# Fitting an antibody to a ferredoxin-type domain

How does a protein grip a surface where oily side chains, aromatic rings and exposed backbone lie side by side? Burying nonpolar surface is generally favorable, but a polar group buried with it needs a partner to replace the water it loses. That is the problem posed by this site on a 4Fe-4S ferredoxin-type domain-containing protein from Bacillota.

Target: MYVTKINKELCKRCGICVQFCPQGVFIRDEEGYPVVKEQEKCTGCLSCFYYCPDFAVEVKKHDEGKNKKDDGREK

Starting antibody Fv: VH: QVQLVQSGAEVKKPGASVKVSCKASGYTFTDYFMHWVRQAPGQGLEWMGTINPEAGYANYAQKFQGRVSMTRDTSTSTVYMELSSLRYEDTAVYYCARDDVRRRRRGGRRLLVLGAYWGQGTLVTVSS VL: QSVLTQPASVSGSPGQSITISCTGTSSDIGNDLFLSWYQQHPGKAPKLMIYEVSKRPSGVSSRFSGSKSGNTASLTISGLQAEDEADYYCFSIENPSNHVFGGGTKLTVL

In silico complex, binder last:
Amino acid sequence: MYVTKINKELCKRCGICVQFCPQGVFIRDEEGYPVVKEQEKCTGCLSCFYYCPDFAVEVKKHDEGKNKKDDGREK
Amino acid sequence: QVQLVQSGAEVKKPGASVKVSCKASGYTFTDYFMHWVRQAPGQGLEWMGTINPEAGYANYAQKFQGRVSMTRDTSTSTVYMELSSLRYEDTAVYYCARDDVRRRRRGGRRLLVLGAYWGQGTLVTVSS
Amino acid sequence: QSVLTQPASVSGSPGQSITISCTGTSSDIGNDLFLSWYQQHPGKAPKLMIYEVSKRPSGVSSRFSGSKSGNTASLTISGLQAEDEADYYCFSIENPSNHVFGGGTKLTVL
Repeated sequence: MYVTKINKELCKRCGICVQFCPQGVFIRDEEGYPVVKEQEKCTGCLSCFYYCPDFAVEVKKHDEGKNKKDDGREK
Repeated sequence: QVQLVQSGAEVKKPGASVKVSCKASGYTFTDYFMHWVRQAPGQGLEWMGTINPEAGYANYAQKFQGRVSMTRDTSTSTVYMELSSLRYEDTAVYYCARDDVRRRRRGGRRLLVLGAYWGQGTLVTVSS
Repeated sequence: QSVLTQPASVSGSPGQSITISCTGTSSDIGNDLFLSWYQQHPGKAPKLMIYEVSKRPSGVSSRFSGSKSGNTASLTISGLQAEDEADYYCFSIENPSNHVFGGGTKLTVL
């Protein structure tokens, strides 16, 4: 699962991350800031991170649980 | 030195598929997006799609949606473009090109989409 | 369907300045961050000349400059030289599924 965060101190409300997310993870609030709406749809494509002109977007891979075990298969 | 080395020229019949490779070296493969751009003889440049090699996610031009597939192999630092249901109009030179989107220094930014690094091109000829 | 419109050809004499235009819409060319120009000599891969409307990458001559007014971008080449004879493409992004090149402009140096 991926988690996205918006740094409002850097964000200048250009709307690129909202427009450029193919999964619709973000919407704009009444002030024009991106807000995460559909976090579970994030695929980790990093488009919002790469295209943000102000580097206000962070995307991190989040392990969903501490009991996350393979079915006995190794990489 | 950043290098992008593409697979050799191909001749295909209409209806077939082609898979072109682009092997990257001289940089951290997963840090930069890779684009595919084609050019028919005597024609302009046409963007086909972009792959994020870290995530394996691709965006395709609407014109190619449904018959283009872009993949990568991180163990060999190679991206692939496969185009199916080939037509005569698909005869072109196919280029891979890396973006140069730099991680910003504090207070600065640089967004060099389709930057300075291009592969040598791969001629694909579709003929009967 | 986004199209960046360029003249098919332009020409100039050595030492002159020429300008190549690129016209689009606010949804593609109105975004300064992705607006770039490429030079292509016959048989070669394109070379990045201008990015972010007006910035030059290292190693590109200051004879090349870029600007934008409204929905029209301009590439200006001053002090025209024979080696500037090439095809020139503008480029921008409307969205991640629509990266757009202009149709290209052949520059002839007379």

Every complex here is a computed model, and every binding outcome is a prediction rather than a measurement. Each variant is compared with the parent, the best design so far. Antibody residues are labelled heavy-chain or light-chain and numbered sequentially along each chain; unlabelled residues belong to the target.

## CDR-L3 and CDR-H2

What happens when light-chain I93F puts a ring into CDR-L3?

Prediction: The modelled interaction gets weaker. Light-chain Ile93 rests against Phe20 in the parent, whereas the variant cannot be placed reliably on the target. The larger, rigid ring may not fit there.

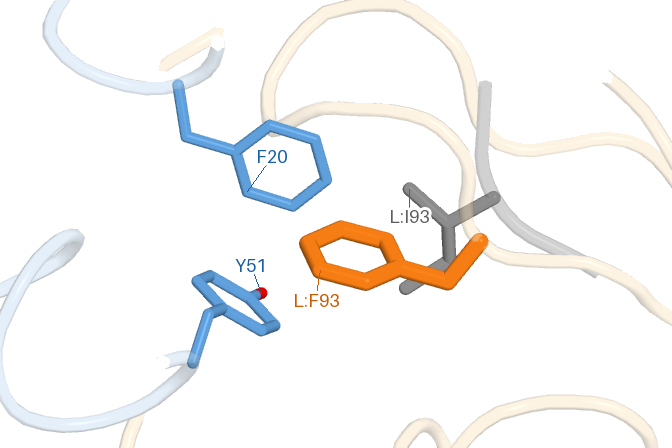
Light-chain I93F is overlaid on the parent's pose near Phe20 and Tyr51, with the old side chain gray, the new one orange and target residues blue. Dashes in these pictures mark polar contacts in a single prediction; some don't hold up in repeat predictions, and the text doesn't count them.

How does CDR-H2 respond to heavy-chain N52V?

Prediction: Binding is predicted to strengthen, and this variant becomes the parent. The asparagine's hydrogen bond to the Cys45 backbone gives way to valine contact with Tyr50, while heavy-chain Tyr57 gains a hydrogen bond to Ser47. Covering the tyrosine ring with nonpolar surface seems to repay the lost bond.

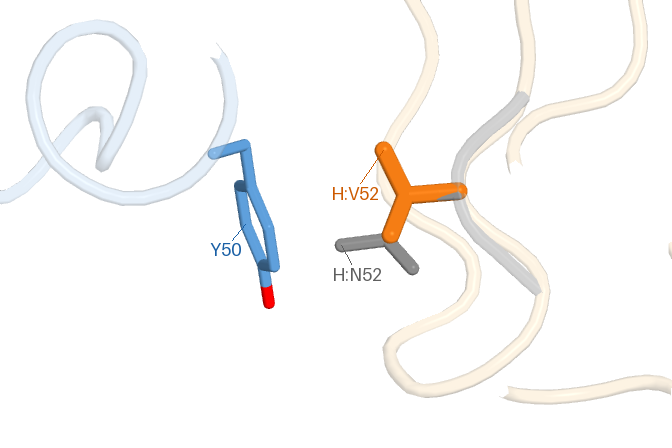
Heavy-chain N52V is shown beside Tyr50, with the old binder overlaid on the new pose.

What follows from heavy-chain Y57F/R102G with light-chain F34P?

Prediction: A large predicted loss results, with no dependable binding geometry. Heavy-chain Tyr57 loses the hydroxyl available for bonding to Ser47 and the Cys45 backbone. Proline replaces a light-chain ring that meets Ile16 and Phe20, and glycine may loosen CDR-H3, although the arginine it replaces has no consistent contact. The blame cannot be divided.

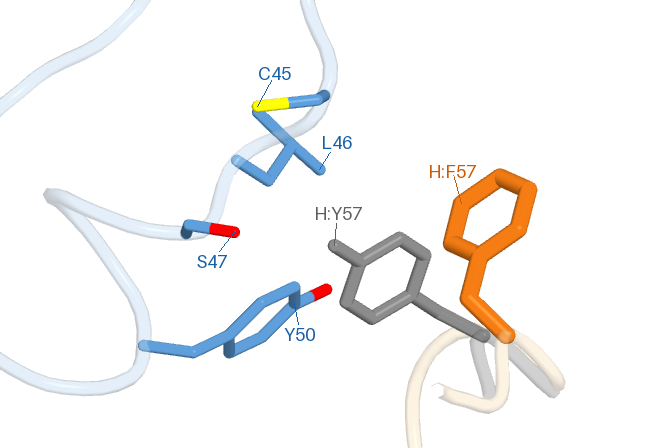
Heavy-chain Y57F is overlaid on the parent's pose near Cys45, Leu46, Ser47 and Tyr50.

## Around the target's tyrosine pair

What about heavy-chain F33L/L112W with light-chain N95M?

Prediction: The combination is predicted to be neutral, so the parent stays. Heavy-chain Leu33 still meets Tyr50 and Tyr51, heavy-chain Trp112 still meets Tyr51, and light-chain Met95 only grazes Gln19. The pose shifts, adding contacts with Cys45, Leu46 and the Tyr50 region while breaking the hydrogen bonds of heavy-chain Tyr57. These changes may cancel.

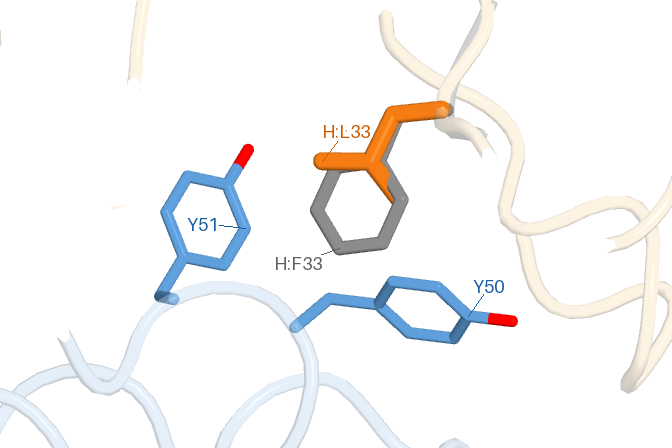
Heavy-chain F33L is shown with Tyr50 and Tyr51, the old binder overlaid on the new pose.

How does heavy-chain T50L/A55S/Y57W fare?

Prediction: This is a predicted gain, and all three substitutions carry forward. Heavy-chain Trp57 keeps the bond to the Cys45 backbone and, though no longer bonded to Ser47, spreads across Leu46, Ser47, Tyr50 and Tyr51. Heavy-chain Ser55 hydrogen-bonds to Tyr50, which alanine only brushed, while heavy-chain Leu50, like the threonine, hardly reaches Tyr51. That tyrosine loses contact with heavy-chain Phe33 but gains a hydrogen bond from heavy-chain Asn59. This variant alone cannot apportion the credit.

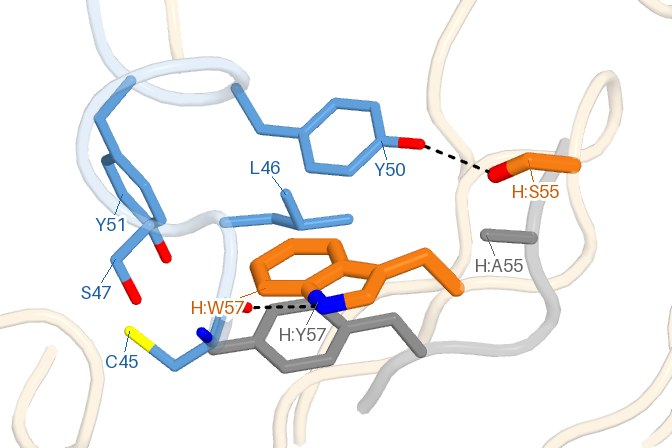
Heavy-chain A55S/Y57W is shown with Cys45, Leu46, Ser47, Tyr50 and Tyr51.

What does heavy-chain N59I do in CDR-H2?

Prediction: It is predicted to be deleterious. Isoleucine cannot reproduce the amide's hydrogen bond to Tyr51, and it merely skims that residue and Ser47. A polar partner is apparently given up for too little packing.

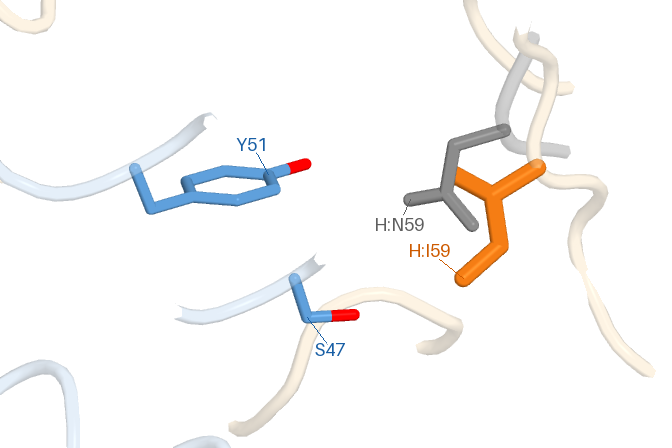
Heavy-chain N59I is shown beside Ser47 and Tyr51.

And heavy-chain R110I, in CDR-H3?

Prediction: The modelled interaction gets much weaker. Heavy-chain Arg110 lies against Phe55 and forms a backbone-to-backbone hydrogen bond with Pro53; the variant finds no convincing pose. Isoleucine has the same backbone groups, so its shorter, branched side chain may disturb the loop's shape or fail to cover Phe55.

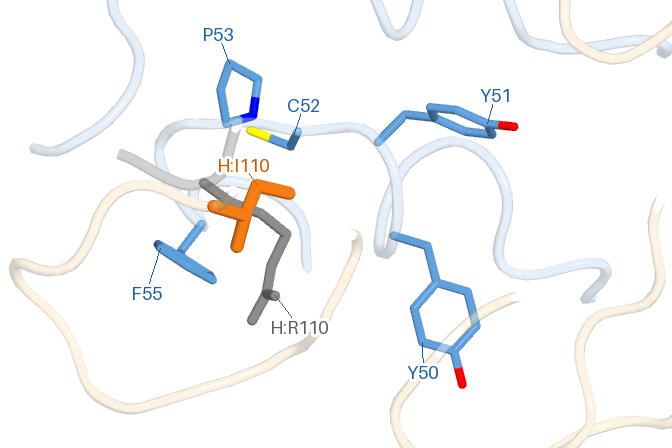
Heavy-chain R110I is shown near Tyr50, Tyr51, Cys52, Pro53 and Phe55.

What if heavy-chain W57Y restores the original residue?

Prediction: The reversal is predicted to weaken binding. Tyrosine still bonds to the Cys45 backbone and touches Leu46 and Tyr50, but lacks tryptophan's packing against Ser47 and Tyr51. This isolates a contribution from heavy-chain Trp57, probably the breadth of its indole ring.

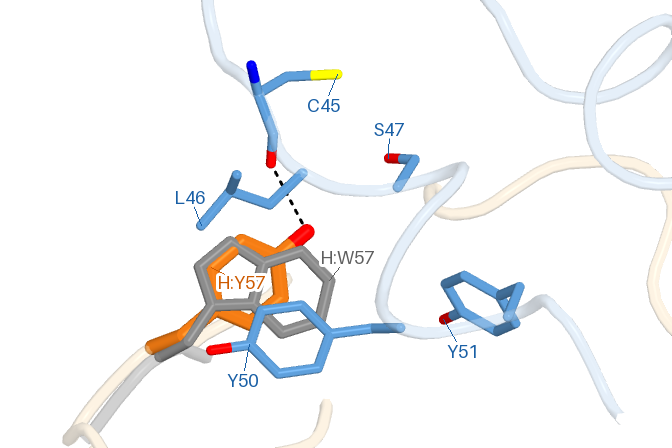
Heavy-chain W57Y is shown with Cys45, Leu46, Ser47, Tyr50 and Tyr51.

What comes of heavy-chain W57Y/L112I with light-chain I93L?

Prediction: The predicted loss is large, and the model settles on no trustworthy complex. Besides removing the indole, this variant moves the branch points of the side chains facing Tyr51 and Phe20. It fares worse than the reversal alone, suggesting that shape matters at one or both positions.

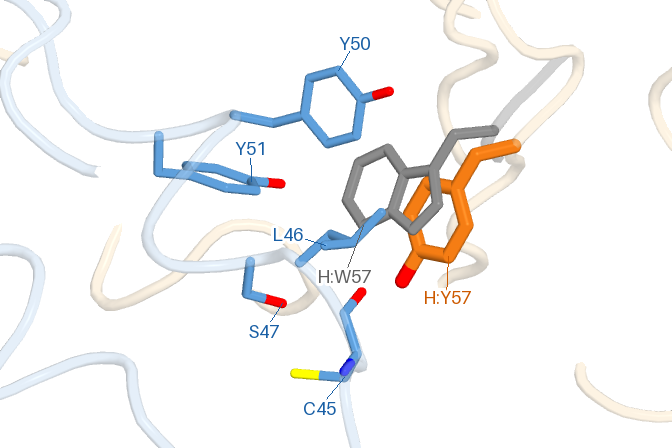
Heavy-chain W57Y is overlaid on the parent's pose near Cys45, Leu46, Ser47, Tyr50 and Tyr51.

## CDR-H3 and its neighbors

What does heavy-chain G108R change?

Prediction: It is predicted to be neutral and is not kept. Glycine sits at the fringe of Pro53 and Asp54; arginine reaches Phe55, and heavy-chain Leu112 adds contact with Pro53. The contacts do not explain why this brings no benefit.

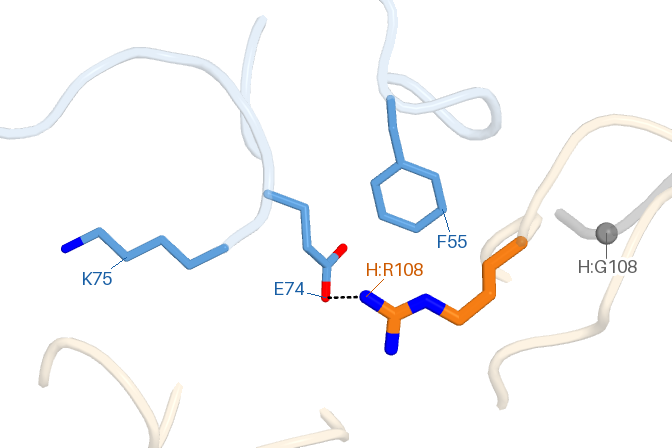
Heavy-chain G108R is shown with Phe55, Glu74 and Lys75, the old binder overlaid on the new pose.

How does heavy-chain R103S behave with light-chain L33I/N95Q?

Prediction: Modelled binding is essentially unchanged, and the parent remains. Heavy-chain Ser103 grazes Phe55, replacing an arginine with no stable partner. Light-chain residue 33 moves from Cys14 to Pro53, and light-chain Gln95 bonds to the Gln19 backbone. Heavy-chain Arg104 and heavy-chain Arg110 also add packing, so more contacts need not mean a better prediction.

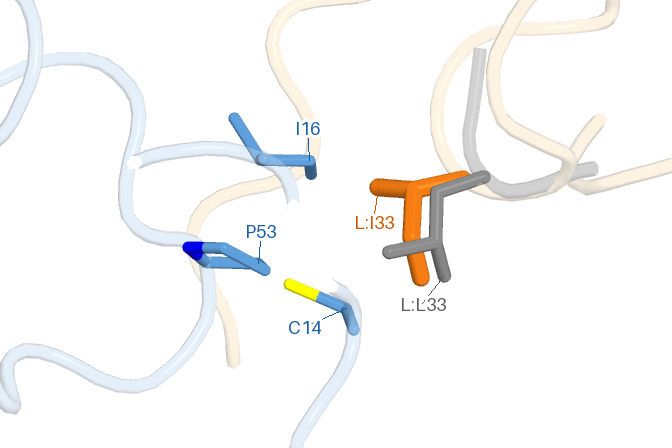
Light-chain L33I is shown with Cys14, Ile16 and Pro53.

What is the effect of heavy-chain W57K/R104N/R109K?

Prediction: Binding is predicted to weaken greatly. In a shifted pose, heavy-chain Lys57 pairs with Glu58 instead of covering the Cys45–Tyr51 stretch. Heavy-chain Lys109 meets Tyr51, abandoning Pro53 and the Asp54 salt bridge, while heavy-chain Asn104 makes only glancing contacts. CDR-H2 also loses its hydrogen bonds to both tyrosines. A new ion pair seems poor compensation for this disruption.

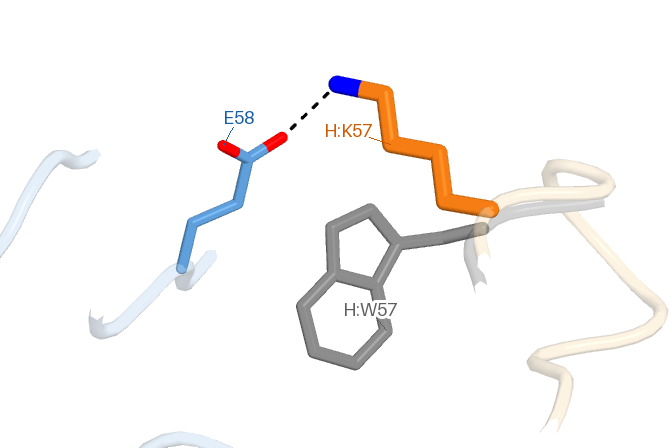
Heavy-chain W57K is shown with Glu58, the old binder overlaid on the new pose.

## CDR-L1 and the heavy-chain loops

How does light-chain F34L affect CDR-L1?

Prediction: The substitution is predicted to be beneficial and joins the parent. Leucine keeps phenylalanine's contacts with Ile16 and Phe20, and light-chain Asn31 gains a hydrogen bond to the Cys14 backbone. A smaller side chain that remains nonpolar may let the loop settle closer.

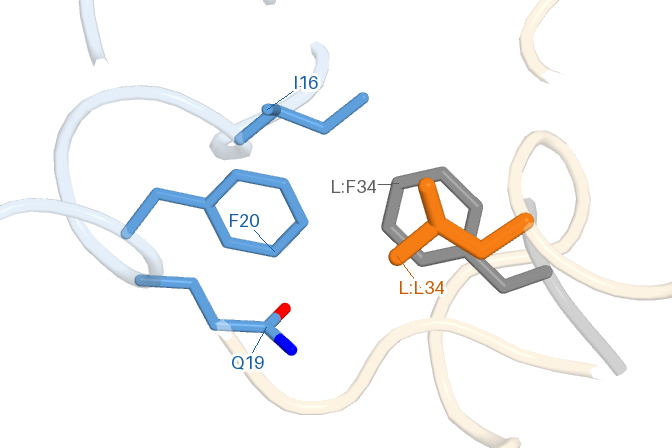
Light-chain F34L is shown beside Ile16, Gln19 and Phe20.

What does heavy-chain N59W bring to CDR-H2?

Prediction: It brings a predicted loss. The new ring touches Ser47 and Tyr50, but the Tyr51 hydrogen bond disappears. Neighboring heavy-chain Trp57 also loses its hold on Cys45, Leu46 and Ser47, suggesting that the two indoles compete for space.

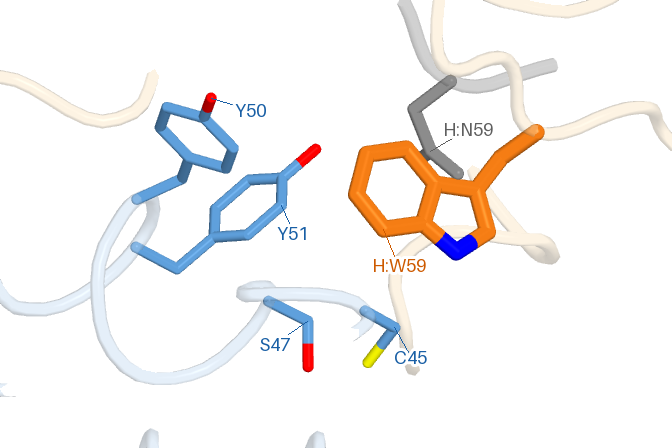
Heavy-chain N59W is shown with Cys45, Ser47, Tyr50 and Tyr51.

What happens with heavy-chain L50Y and light-chain N31F/L34N?

Prediction: The modelled interaction becomes far weaker, with no credible pose. Light-chain Phe31 has no side-chain group to bond with the Cys14 backbone, light-chain Asn34 puts an amide where leucine meets Ile16 and Phe20, and heavy-chain Tyr50 adds bulk near the target's Tyr51. Any of these could contribute.

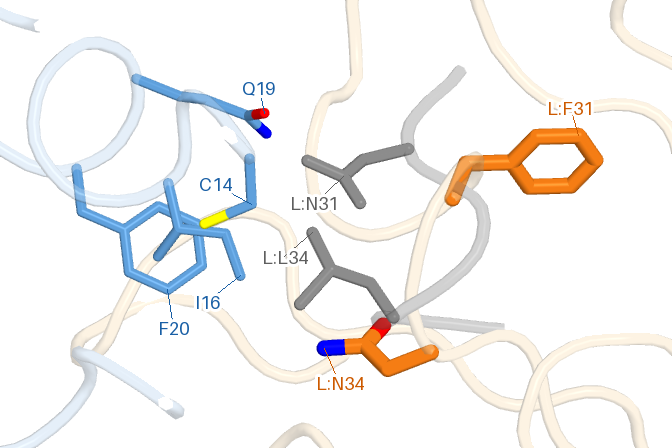
Light-chain N31F/L34N is overlaid on the parent's pose near Cys14, Ile16, Gln19 and Phe20.

How does CDR-H3 respond to heavy-chain R109N?

Prediction: This substitution is predicted to weaken binding. Arginine runs along Lys12, Pro53 and Asp54, forming a salt bridge with the aspartate; asparagine only brushes Phe55. Both reach and charge probably matter.

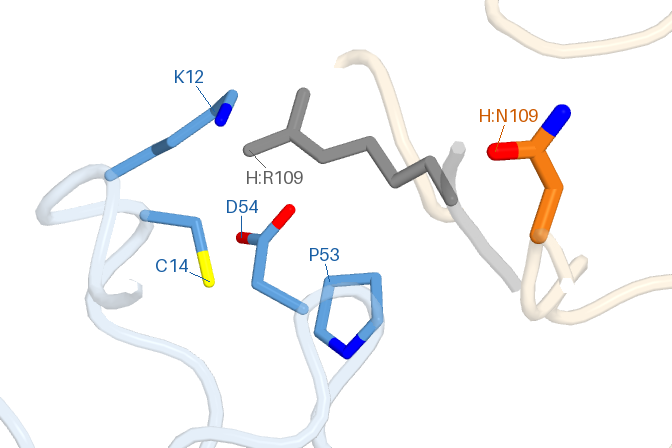
Heavy-chain R109N is shown with Lys12, Cys14, Pro53 and Asp54.

## What this target wants

The best design carries heavy-chain T50L/N52V/A55S/Y57W and light-chain F34L. Its predicted gain over the start is large, though confidence in the modelled interface is only moderate.

Final design: VH: QVQLVQSGAEVKKPGASVKVSCKASGYTFTDYFMHWVRQAPGQGLEWMGLIVPESGWANYAQKFQGRVSMTRDTSTSTVYMELSSLRYEDTAVYYCARDDVRRRRRGGRRLLVLGAYWGQGTLVTVSS VL: QSVLTQPASVSGSPGQSITISCTGTSSDIGNDLLLSWYQQHPGKAPKLMIYEVSKRPSGVSSRFSGSKSGNTASLTISGLQAEDEADYYCFSIENPSNHVFGGGTKLTVL

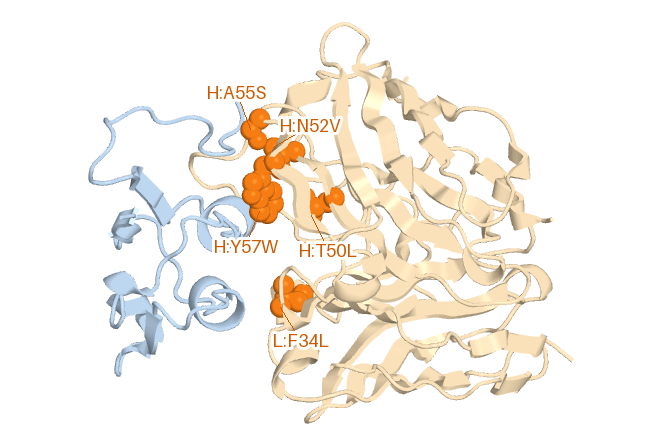
The final complex shows the target in pale blue, the binder in pale orange and the side chains changed from the start as orange spheres.

Around Tyr50 and Tyr51, the predictions favor nonpolar cover combined with well-placed hydrogen bonds. Heavy-chain Val52 supplies a small hydrophobe, and heavy-chain Trp57 a broad ring that also bonds to the Cys45 backbone. Compact polar heavy-chain Asn59 partners Tyr51, while heavy-chain Ser55, never tested alone, partners Tyr50.

Along Pro53, Asp54 and Phe55, they favor long side chains: heavy-chain Arg109 for the salt bridge and heavy-chain Arg110 for packing. At Ile16 and Phe20, they favor the aliphatic light-chain Leu34 and light-chain Ile93, with light-chain Asn31 bonding to the Cys14 backbone nearby.

The predictions argue against phenylalanine at those two aliphatic positions, shrinking heavy-chain Trp57, shortening either arginine, or replacing heavy-chain Asn59 with a hydrophobe.